# Designing an antibody Fv against a twin-arginine translocation signal domain-containing protein

Target: MKRREFLKKASTVATIGGVVATAGCIGGGGGLEIQSHRASSGMFGGLEIVGTAKNTSSRTLSYAQVEAVFYDSRGTQLESGFDNINNLGAGRTWEFSIPYLGFDESRVHSYEVFAR

Starting Fv, with heavy (HC) and light (LC) chains each numbered sequentially: VH: DVQLQESGPSLVKPSQTLSLTCSVTGDSITSGYWSWIRKFPGNRLEYMGYVKDDGSTNYNPSLKSRISITRDTSKNQYYLDLNSVTTEDTATYYCANLKDGYWGQGTLVTVSA VL: DIVLTQSPATLSVTPGNSVSLSCRASQSVSAYLHWYQQKSHESPRLLIKAASRLQSGIPSRFSGSGSGTDFTLSINSVETEDFGMYFCQQDKLKKATFGGGTKLEIK

A model of the two together, with the target as the first chain:
Amino acid sequence: MKRREFLKKASTVATIGGVVATAGCIGGGGGLEIQSHRASSGMFGGLEIVGTAKNTSSRTLSYAQVEAVFYDSRGTQLESGFDNINNLGAGRTWEFSIPYLGFDESRVHSYEVFAR
Amino acid sequence: DVQLQESGPSLVKPSQTLSLTCSVTGDSITSGYWSWIRKFPGNRLEYMGYVKDDGSTNYNPSLKSRISITRDTSKNQYYLDLNSVTTEDTATYYCANLKDGYWGQGTLVTVSA
Amino acid sequence: DIVLTQSPATLSVTPGNSVSLSCRASQSVSAYLHWYQQKSHESPRLLIKAASRLQSGIPSRFSGSGSGTDFTLSINSVETEDFGMYFCQQDKLKKATFGGGTKLEIK
Repeated sequence: MKRREFLKKASTVATIGGVVATAGCIGGGGGLEIQSHRASSGMFGGLEIVGTAKNTSSRTLSYAQVEAVFYDSRGTQLESGFDNINNLGAGRTWEFSIPYLGFDESRVHSYEVFAR
Repeated sequence: DVQLQESGPSLVKPSQTLSLTCSVTGDSITSGYWSWIRKFPGNRLEYMGYVKDDGSTNYNPSLKSRISITRDTSKNQYYLDLNSVTTEDTATYYCANLKDGYWGQGTLVTVSA
Repeated sequence: DIVLTQSPATLSVTPGNSVSLSCRASQSVSAYLHWYQQKSHESPRLLIKAASRLQSGIPSRFSGSGSGTDFTLSINSVETEDFGMYFCQQDKLKKATFGGGTKLEIK
């Protein structure tokens, strides 16, 4: 149940192909704030989510993570992915990149990002 | 059946510019990332940079003052220029689209007085 | 810059035996880690992309695992055509680098 409540509070849905959403800046992950995110194509042709996250706390985060959850056009949840970093210093910004690892990339319609 | 083929001189003198052409068939260079990679004697690979679909480039910082990657979309070709070469630039040069693992055959360029 | 360290530098194996090749990144590359084979006088051939995704046409005896900083290429029951150089490569944030390679040779 806690995951559903976390998803509701941190829910930022963006369509693939052009949505830059700042609503993801309100992450629930212990002082980690997602400041930007967008869909992009990697050098190997795959879908990825790239963005920035900031440690807004006064302490080093020993572990920080951003998760992306992907959906098809009917809202069916597809594969998820994440990126992480160790020892993110107070006030520091981290550039993240999350690859979509599912074999069904053509089904992806939208995504949500979550700080952990 | 995407094919990439490098062409250009096999011998370049120090201080000159090394210029290579990659000819691409089976795909348009207006889509994706089009890269140059080189292999030194001793089997070390170095990523040099790319030109991508919107014409923008990204270069290995170790080369950024000497490298230029350009393209001609009407010929479906892209190019490498490496200025002020030294003998340390002797390598086999590859053009590549990494998405599906397409590489040219490679061309050995020797930099020698 | 993300440095990729491959070990061992040389691996001698008798055909039929299995091997594992290591690639370690100096910082997390997430799943942006790819494996290539290069035989003498040939271009590199992509084996595995995104840490574990086997490329079409590559034999199933090849597999990849790992995420973040520690990655492994495994070859189950090495065949004579498998001898050659193996490279890892990362492209996180489009900042590609290669490992130094592992030479797989006949024992």

All structures and binding effects here are model predictions, not experimental findings.

## The light-chain loops and the heavy-chain contacts

Is LC Y32W + K92Y a gain, a loss or a wash? In CDR-L1, Y32 hydrogen-bonds to target E48 and S97 and lies against P99. In CDR-L3, K92 forms a salt bridge with target D83.

A predicted gain, and this mutant becomes the parent sequence. W32 gives up the bond to E48 but still touches it, while Y92 hydrogen-bonds to D83 and rests on D83 and S97. Broader aromatic cover of the target's strands may help, though neither replacement is isolated.

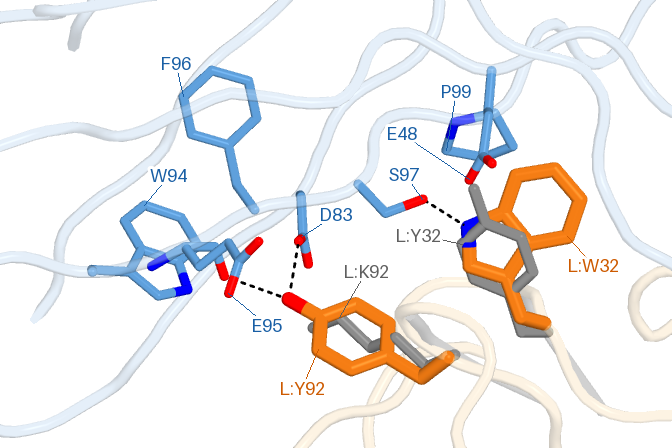
LC Y32W + K92Y near target E48, D83, S97 and P99, with old side chains gray, new ones orange and target residues blue. Throughout, dashed lines are the polar contacts of just the one model drawn; the discussion ignores those that don't recur across predictions.

Does HC Y33K + LC S30Y hurt or help? Y33, in CDR-H1, hydrogen-bonds to the target S41 backbone and covers G42 and M43. LC S30 only grazes target F82, D83, S97 and P99.

It hurts predicted binding badly, leaving no reliable pose. Lysine may suit the uncharged patch poorly, or tyrosine may crowd the strands.

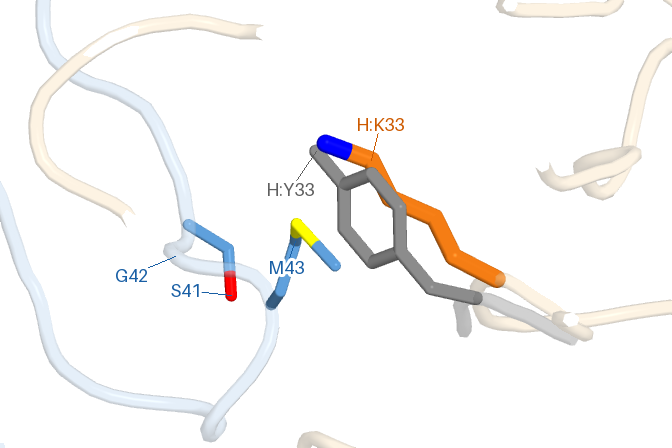
HC Y33K, overlaid on the parent's pose, near target S41, G42 and M43.

Is HC Y33P + K99Q a better binder than the parent sequence? Y33 covers target S41 to M43. K99, in CDR-H3, makes a backbone hydrogen bond with target M43 and touches F44 and G45.

No, it is predicted to be far worse, with no dependable pose. Changing two contacts with the same loop may unsettle it.

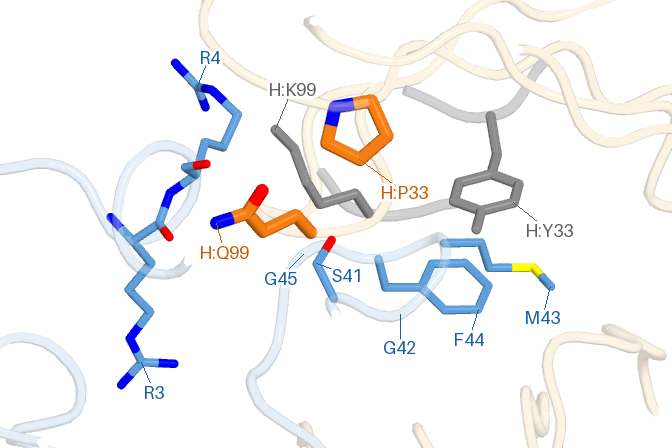
HC Y33P + K99Q near target S41 to G45, R3 and R4.

Does HC Y33F + LC D91A raise, lower or preserve binding? Y33 bonds to the target S41 backbone, and D91, in CDR-L3, sits against target M43 and F44.

It lowers predicted binding sharply, and the pose is uncertain. Losing the tyrosine hydroxyl or shortening residue 91 could be responsible.

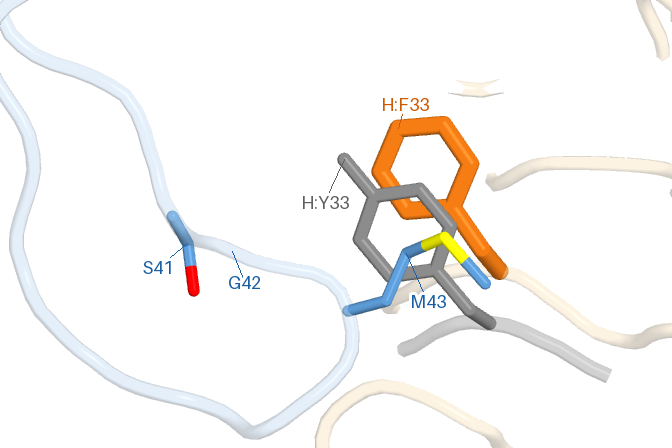
HC Y33F, overlaid on the parent's pose, near target S41, G42 and M43.

Which binds more tightly, HC L98G + LC D91G or the parent sequence? L98, in CDR-H3, touches target F44, and D91 touches both M43 and F44.

The parent, by a wide predicted margin. The mutant finds no convincing pose, perhaps because two glycines strip the walls around F44 and loosen the loops.

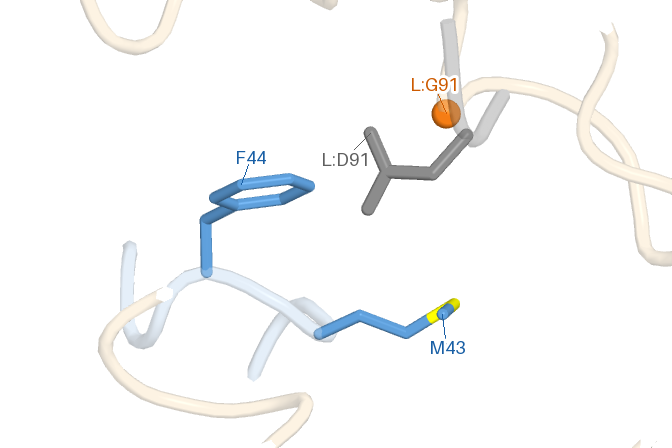
LC D91G, overlaid on the parent's pose, near target M43 and F44.

Gain, loss or wash for HC Y33R + LC S30R? Y33 lies over target G42 and M43, while S30 brushes the strands.

A large predicted loss, without a trustworthy pose. Two long, charged side chains may be hard to accommodate.

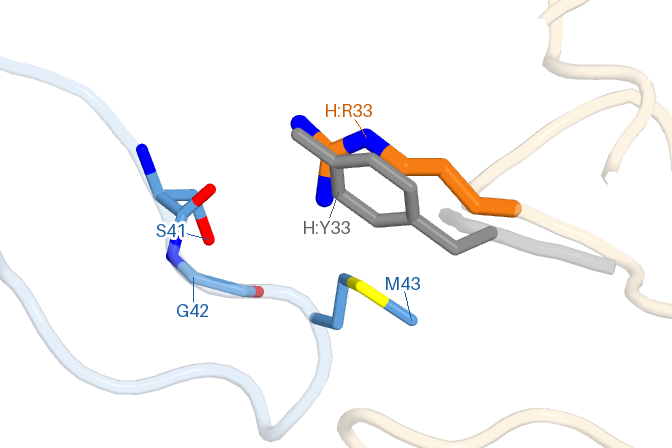
HC Y33R, overlaid on the parent's pose, near target S41, G42 and M43.

## CDR-H3 and the light-chain surface

Does HC L98N + K99Q with LC W32Y + K94G hurt or help? L98 and K99 flank target F44, and W32 contacts target E48, S97 and P99. K94, in CDR-L3, touches target M43 and forms a salt bridge with E48.

It helps predicted binding, and all four replacements enter the parent sequence. N98 and Q99 still touch F44, Y32 regains its hydrogen bond to E48, and G94 just skims M43. The salt bridge is lost, so it appears dispensable here, but no single replacement can take the credit.

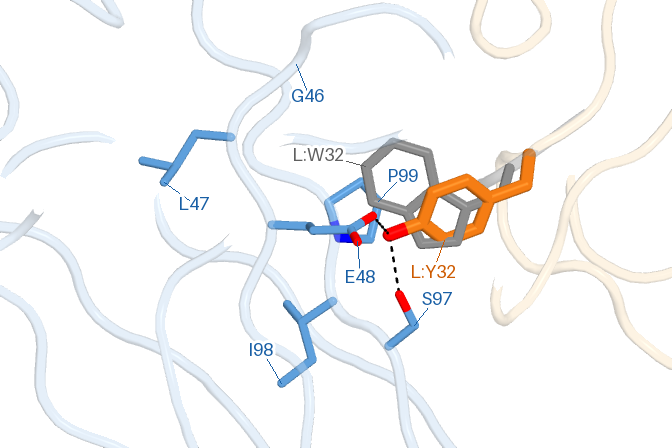
LC W32Y near target E48, S97 and P99.

Does HC Y33R with LC Y32W + K49R + Y92R beat the parent sequence? Y33, Y32 and Y92 hydrogen-bond to target S41, E48 and S97, and D83, respectively. Framework K49 leans on target F44.

No, predicted binding is far weaker and no clear pose emerges. Disturbing all three tyrosines may be too much.

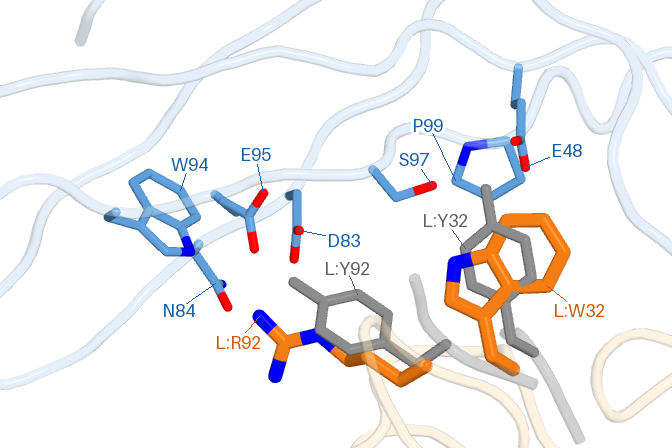
LC Y32W + Y92R, overlaid on the parent's pose, near target E48, D83, S97 and P99.

Does LC Y32N + L93M raise, lower or preserve binding? Y32 spans target E48, S97 and P99, and L93, in CDR-L3, rests on target E95.

It lowers predicted binding greatly, with no settled pose. Asparagine probably lacks the ring's reach, though methionine may contribute.

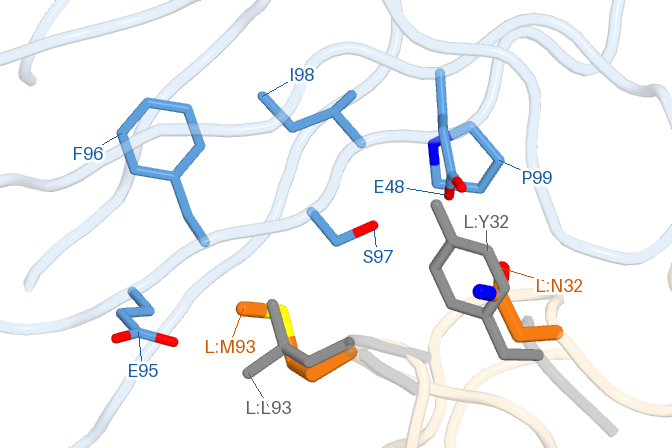
LC Y32N + L93M near target E48 and E95 to P99.

Which binds more tightly, LC R53L + L93G or the parent sequence? R53, in CDR-L2, hydrogen-bonds to the backbone of target L101 and G102 and touches F103. L93 meets target E95.

The parent is predicted to be far tighter. L53 lies against L101 and F103 but cannot make those bonds, and G93 has no lasting contact. Either loss could matter.

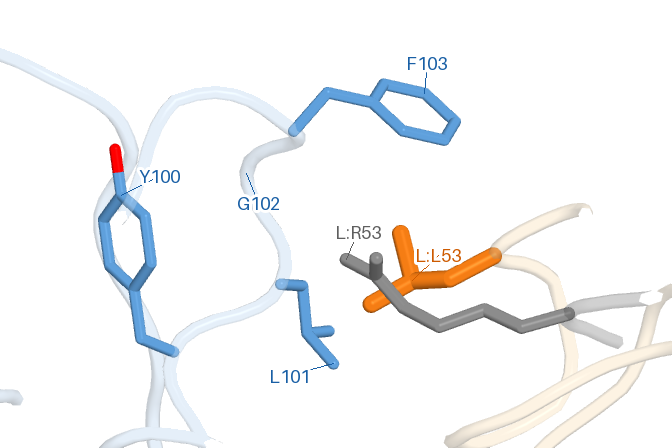
LC R53L near target Y100 to F103.

## CDR-H1, CDR-L2 and CDR-H3

Is HC Y33P alone a gain, a loss or a wash? Y33 still bonds to the target S41 backbone and covers G42 and M43.

A predicted gain, carried into the parent sequence. P33 nestles against target M43, F44 and G45. HC N98 gains a hydrogen bond to the target M43 backbone, and LC Y92 gains one to the E95 backbone, although LC Y36, Q89 and D91 lose touch with F44. The compact ring may let the loop seat differently. P33 and Q99 fared badly together earlier, so their value seems to depend on the changes at HC 98, LC 32 or LC 94.

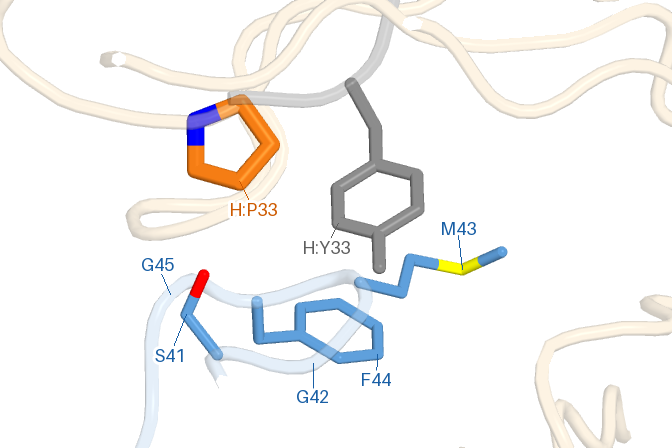
HC Y33P near target S41 to G45.

Does LC Q55L hurt or help? Q55, in CDR-L2, makes no consistent target contact.

Neither, by prediction, and it is not kept. L55 also stays clear of the target. Backbone bonds from LC R53 to target L101 and LC Y92 to target E95 disappear without evident cost.

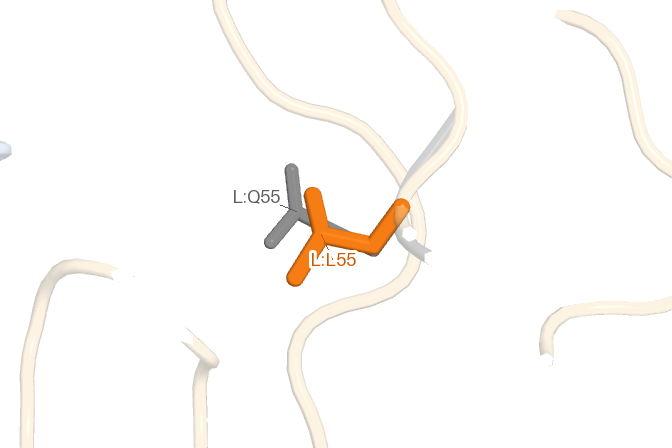
LC Q55L, with no target residue close enough to draw.

Is LC A31S + R53L better than the parent sequence? A31, in CDR-L1, grazes target P99 and L101, while R53 bonds to the backbone of L101 and G102.

No, predicted binding is about equal, and the parent stays. S31 and L53 make only glancing contacts. The arginine's bonds seem optional here, which casts suspicion on L93G in the earlier pairing, although the parent differed.

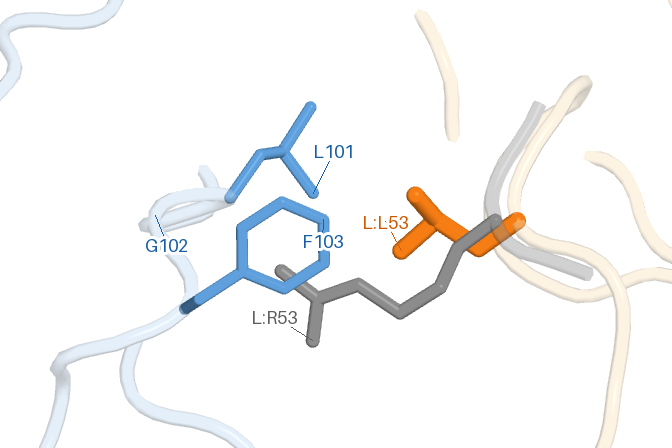
LC R53L near target L101, G102 and F103.

Does HC N98H with LC R53L + Y92K + L93G raise, lower or preserve binding? N98 holds target M43 and F44, R53 meets the L101 loop, and Y92 and L93 contact target D83, E95 and S97.

It lowers predicted binding steeply, leaving no credible pose. Since R53L was just tolerated, the other replacements are likelier causes.

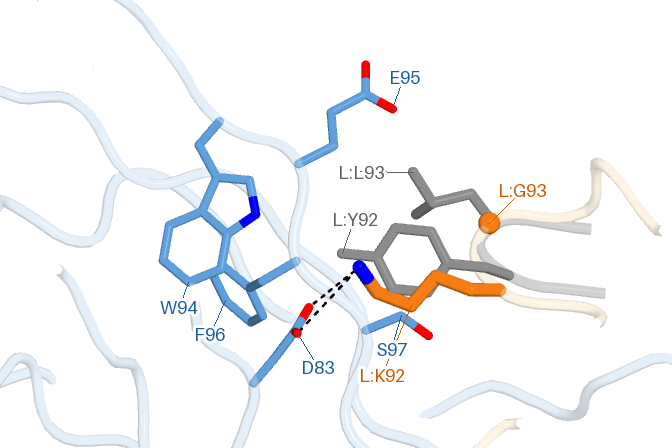
LC Y92K + L93G near target D83 and W94 to S97.

Which binds more tightly, HC D100G or the parent sequence? D100, in CDR-H3, has no stable target contact.

Neither; they are predicted to be equivalent, and the parent stays. G100 makes no steady contact either, which probably explains the tolerance.

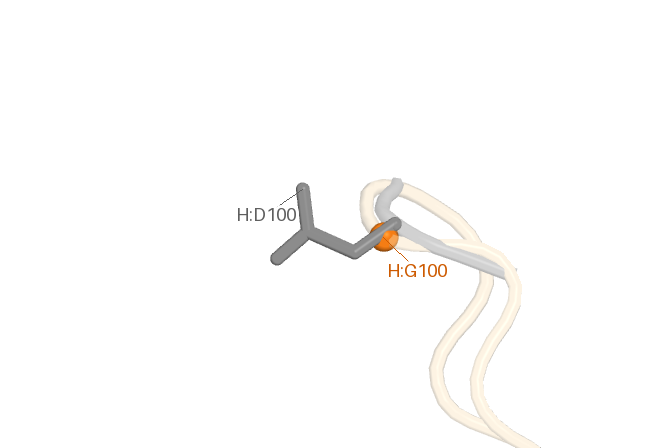
HC D100G, with no target residue close enough to draw.

## CDR-L3 and its neighbours

Gain, loss or wash for HC K52E with LC S30T + D91N + Y92N? K52, in CDR-H2, bonds to the target S41 backbone. S30 skims the strands, D91 touches target M43, and Y92 bonds to target D83 and E95.

A large predicted loss, with the pose unresolved. Glutamate cannot donate lysine's hydrogen bond and N92 lacks a ring, either of which might be costly.

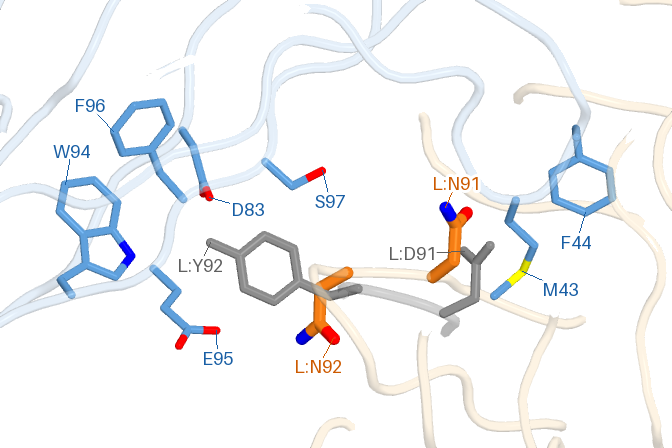
LC D91N + Y92N near target M43, F44, D83 and W94 to S97.

Does HC P33Y + Q99K with LC Y92K + A96I hurt or help? P33 contacts target M43 to G45, and Y92 contacts D83, E95 and S97. Q99 only brushes target F44, and A96, in CDR-L3, brushes M43.

It hurts predicted binding. K92 restores the D83 salt bridge, Y33 and I96 touch M43, and K99 touches F44. However, HC Y47 and N98 lose their hold on M43, which may outweigh those additions.

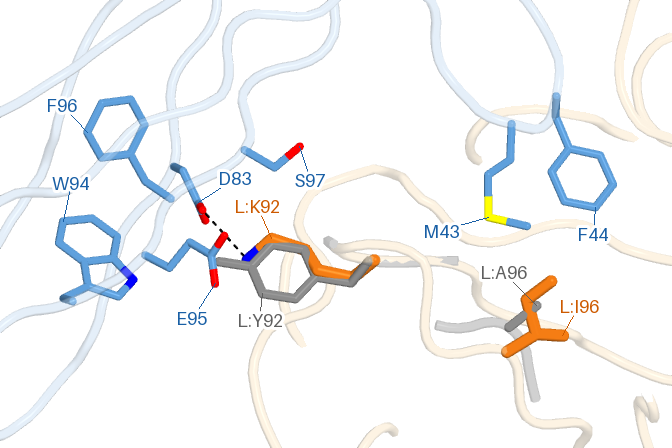
LC Y92K + A96I near target M43, F44, D83 and W94 to S97.

Is LC Y32D + H34Y an improvement on the parent sequence? Y32 bonds to target E48 and S97, and H34, also in CDR-L1, borders target F44.

No, it is predicted to be far worse, with no reliable pose. D32 may repel E48, and Y34 may crowd F44.

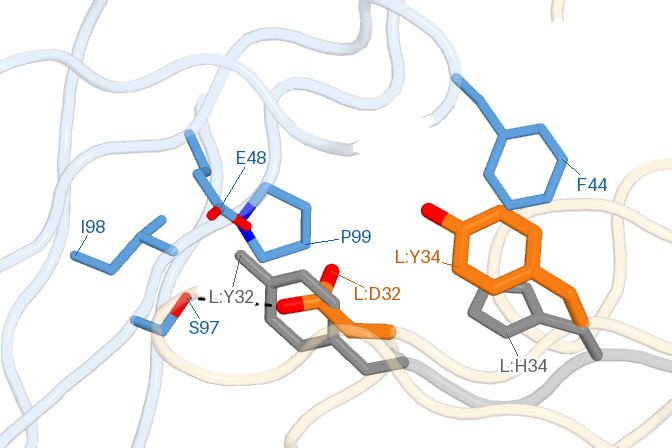
LC Y32D + H34Y near target F44, E48 and S97 to P99.

## What the target wants

The best design carries HC Y33P + L98N + K99Q and LC K92Y + K94G. It is predicted to bind far better than the starting Fv, with moderate confidence in its interface.

Final sequence: VH: DVQLQESGPSLVKPSQTLSLTCSVTGDSITSGPWSWIRKFPGNRLEYMGYVKDDGSTNYNPSLKSRISITRDTSKNQYYLDLNSVTTEDTATYYCANNQDGYWGQGTLVTVSA VL: DIVLTQSPATLSVTPGNSVSLSCRASQSVSAYLHWYQQKSHESPRLLIKAASRLQSGIPSRFSGSGSGTDFTLSINSVETEDFGMYFCQQDYLGKATFGGGTKLEIK

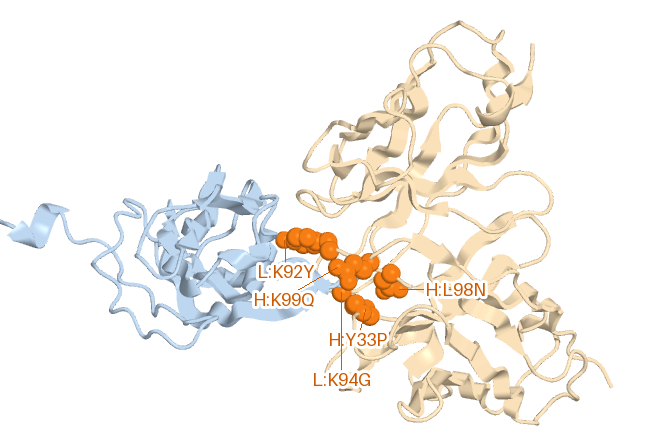
The final complex, with the target pale blue, the binder pale orange and changed side chains as orange spheres.

The predictions favor enclosing the target's M43–F44 loop. HC Y47, Y50 and LC D91 surround M43, while LC H34, L46 and K49 line F44. A compact proline at HC 33 suits this setting alongside HC N98, and hydrogen-bond donors at HC 52 and 98 meet the target backbone.

On the strands, they favor aromatic side chains that can hydrogen-bond: LC Y32 at target E48, S97 and P99, and LC Y92 at D83, with LC L93 against E95. HC 100 and LC 31, 53 and 55 look more permissive.

They argue against long positive side chains at HC 33, small polar ones at LC 32, and trimming LC 91 or 93, although each was tried only in combination. Salt bridges alone are a poor guide, since the favored design gives up those to target D83 and E48.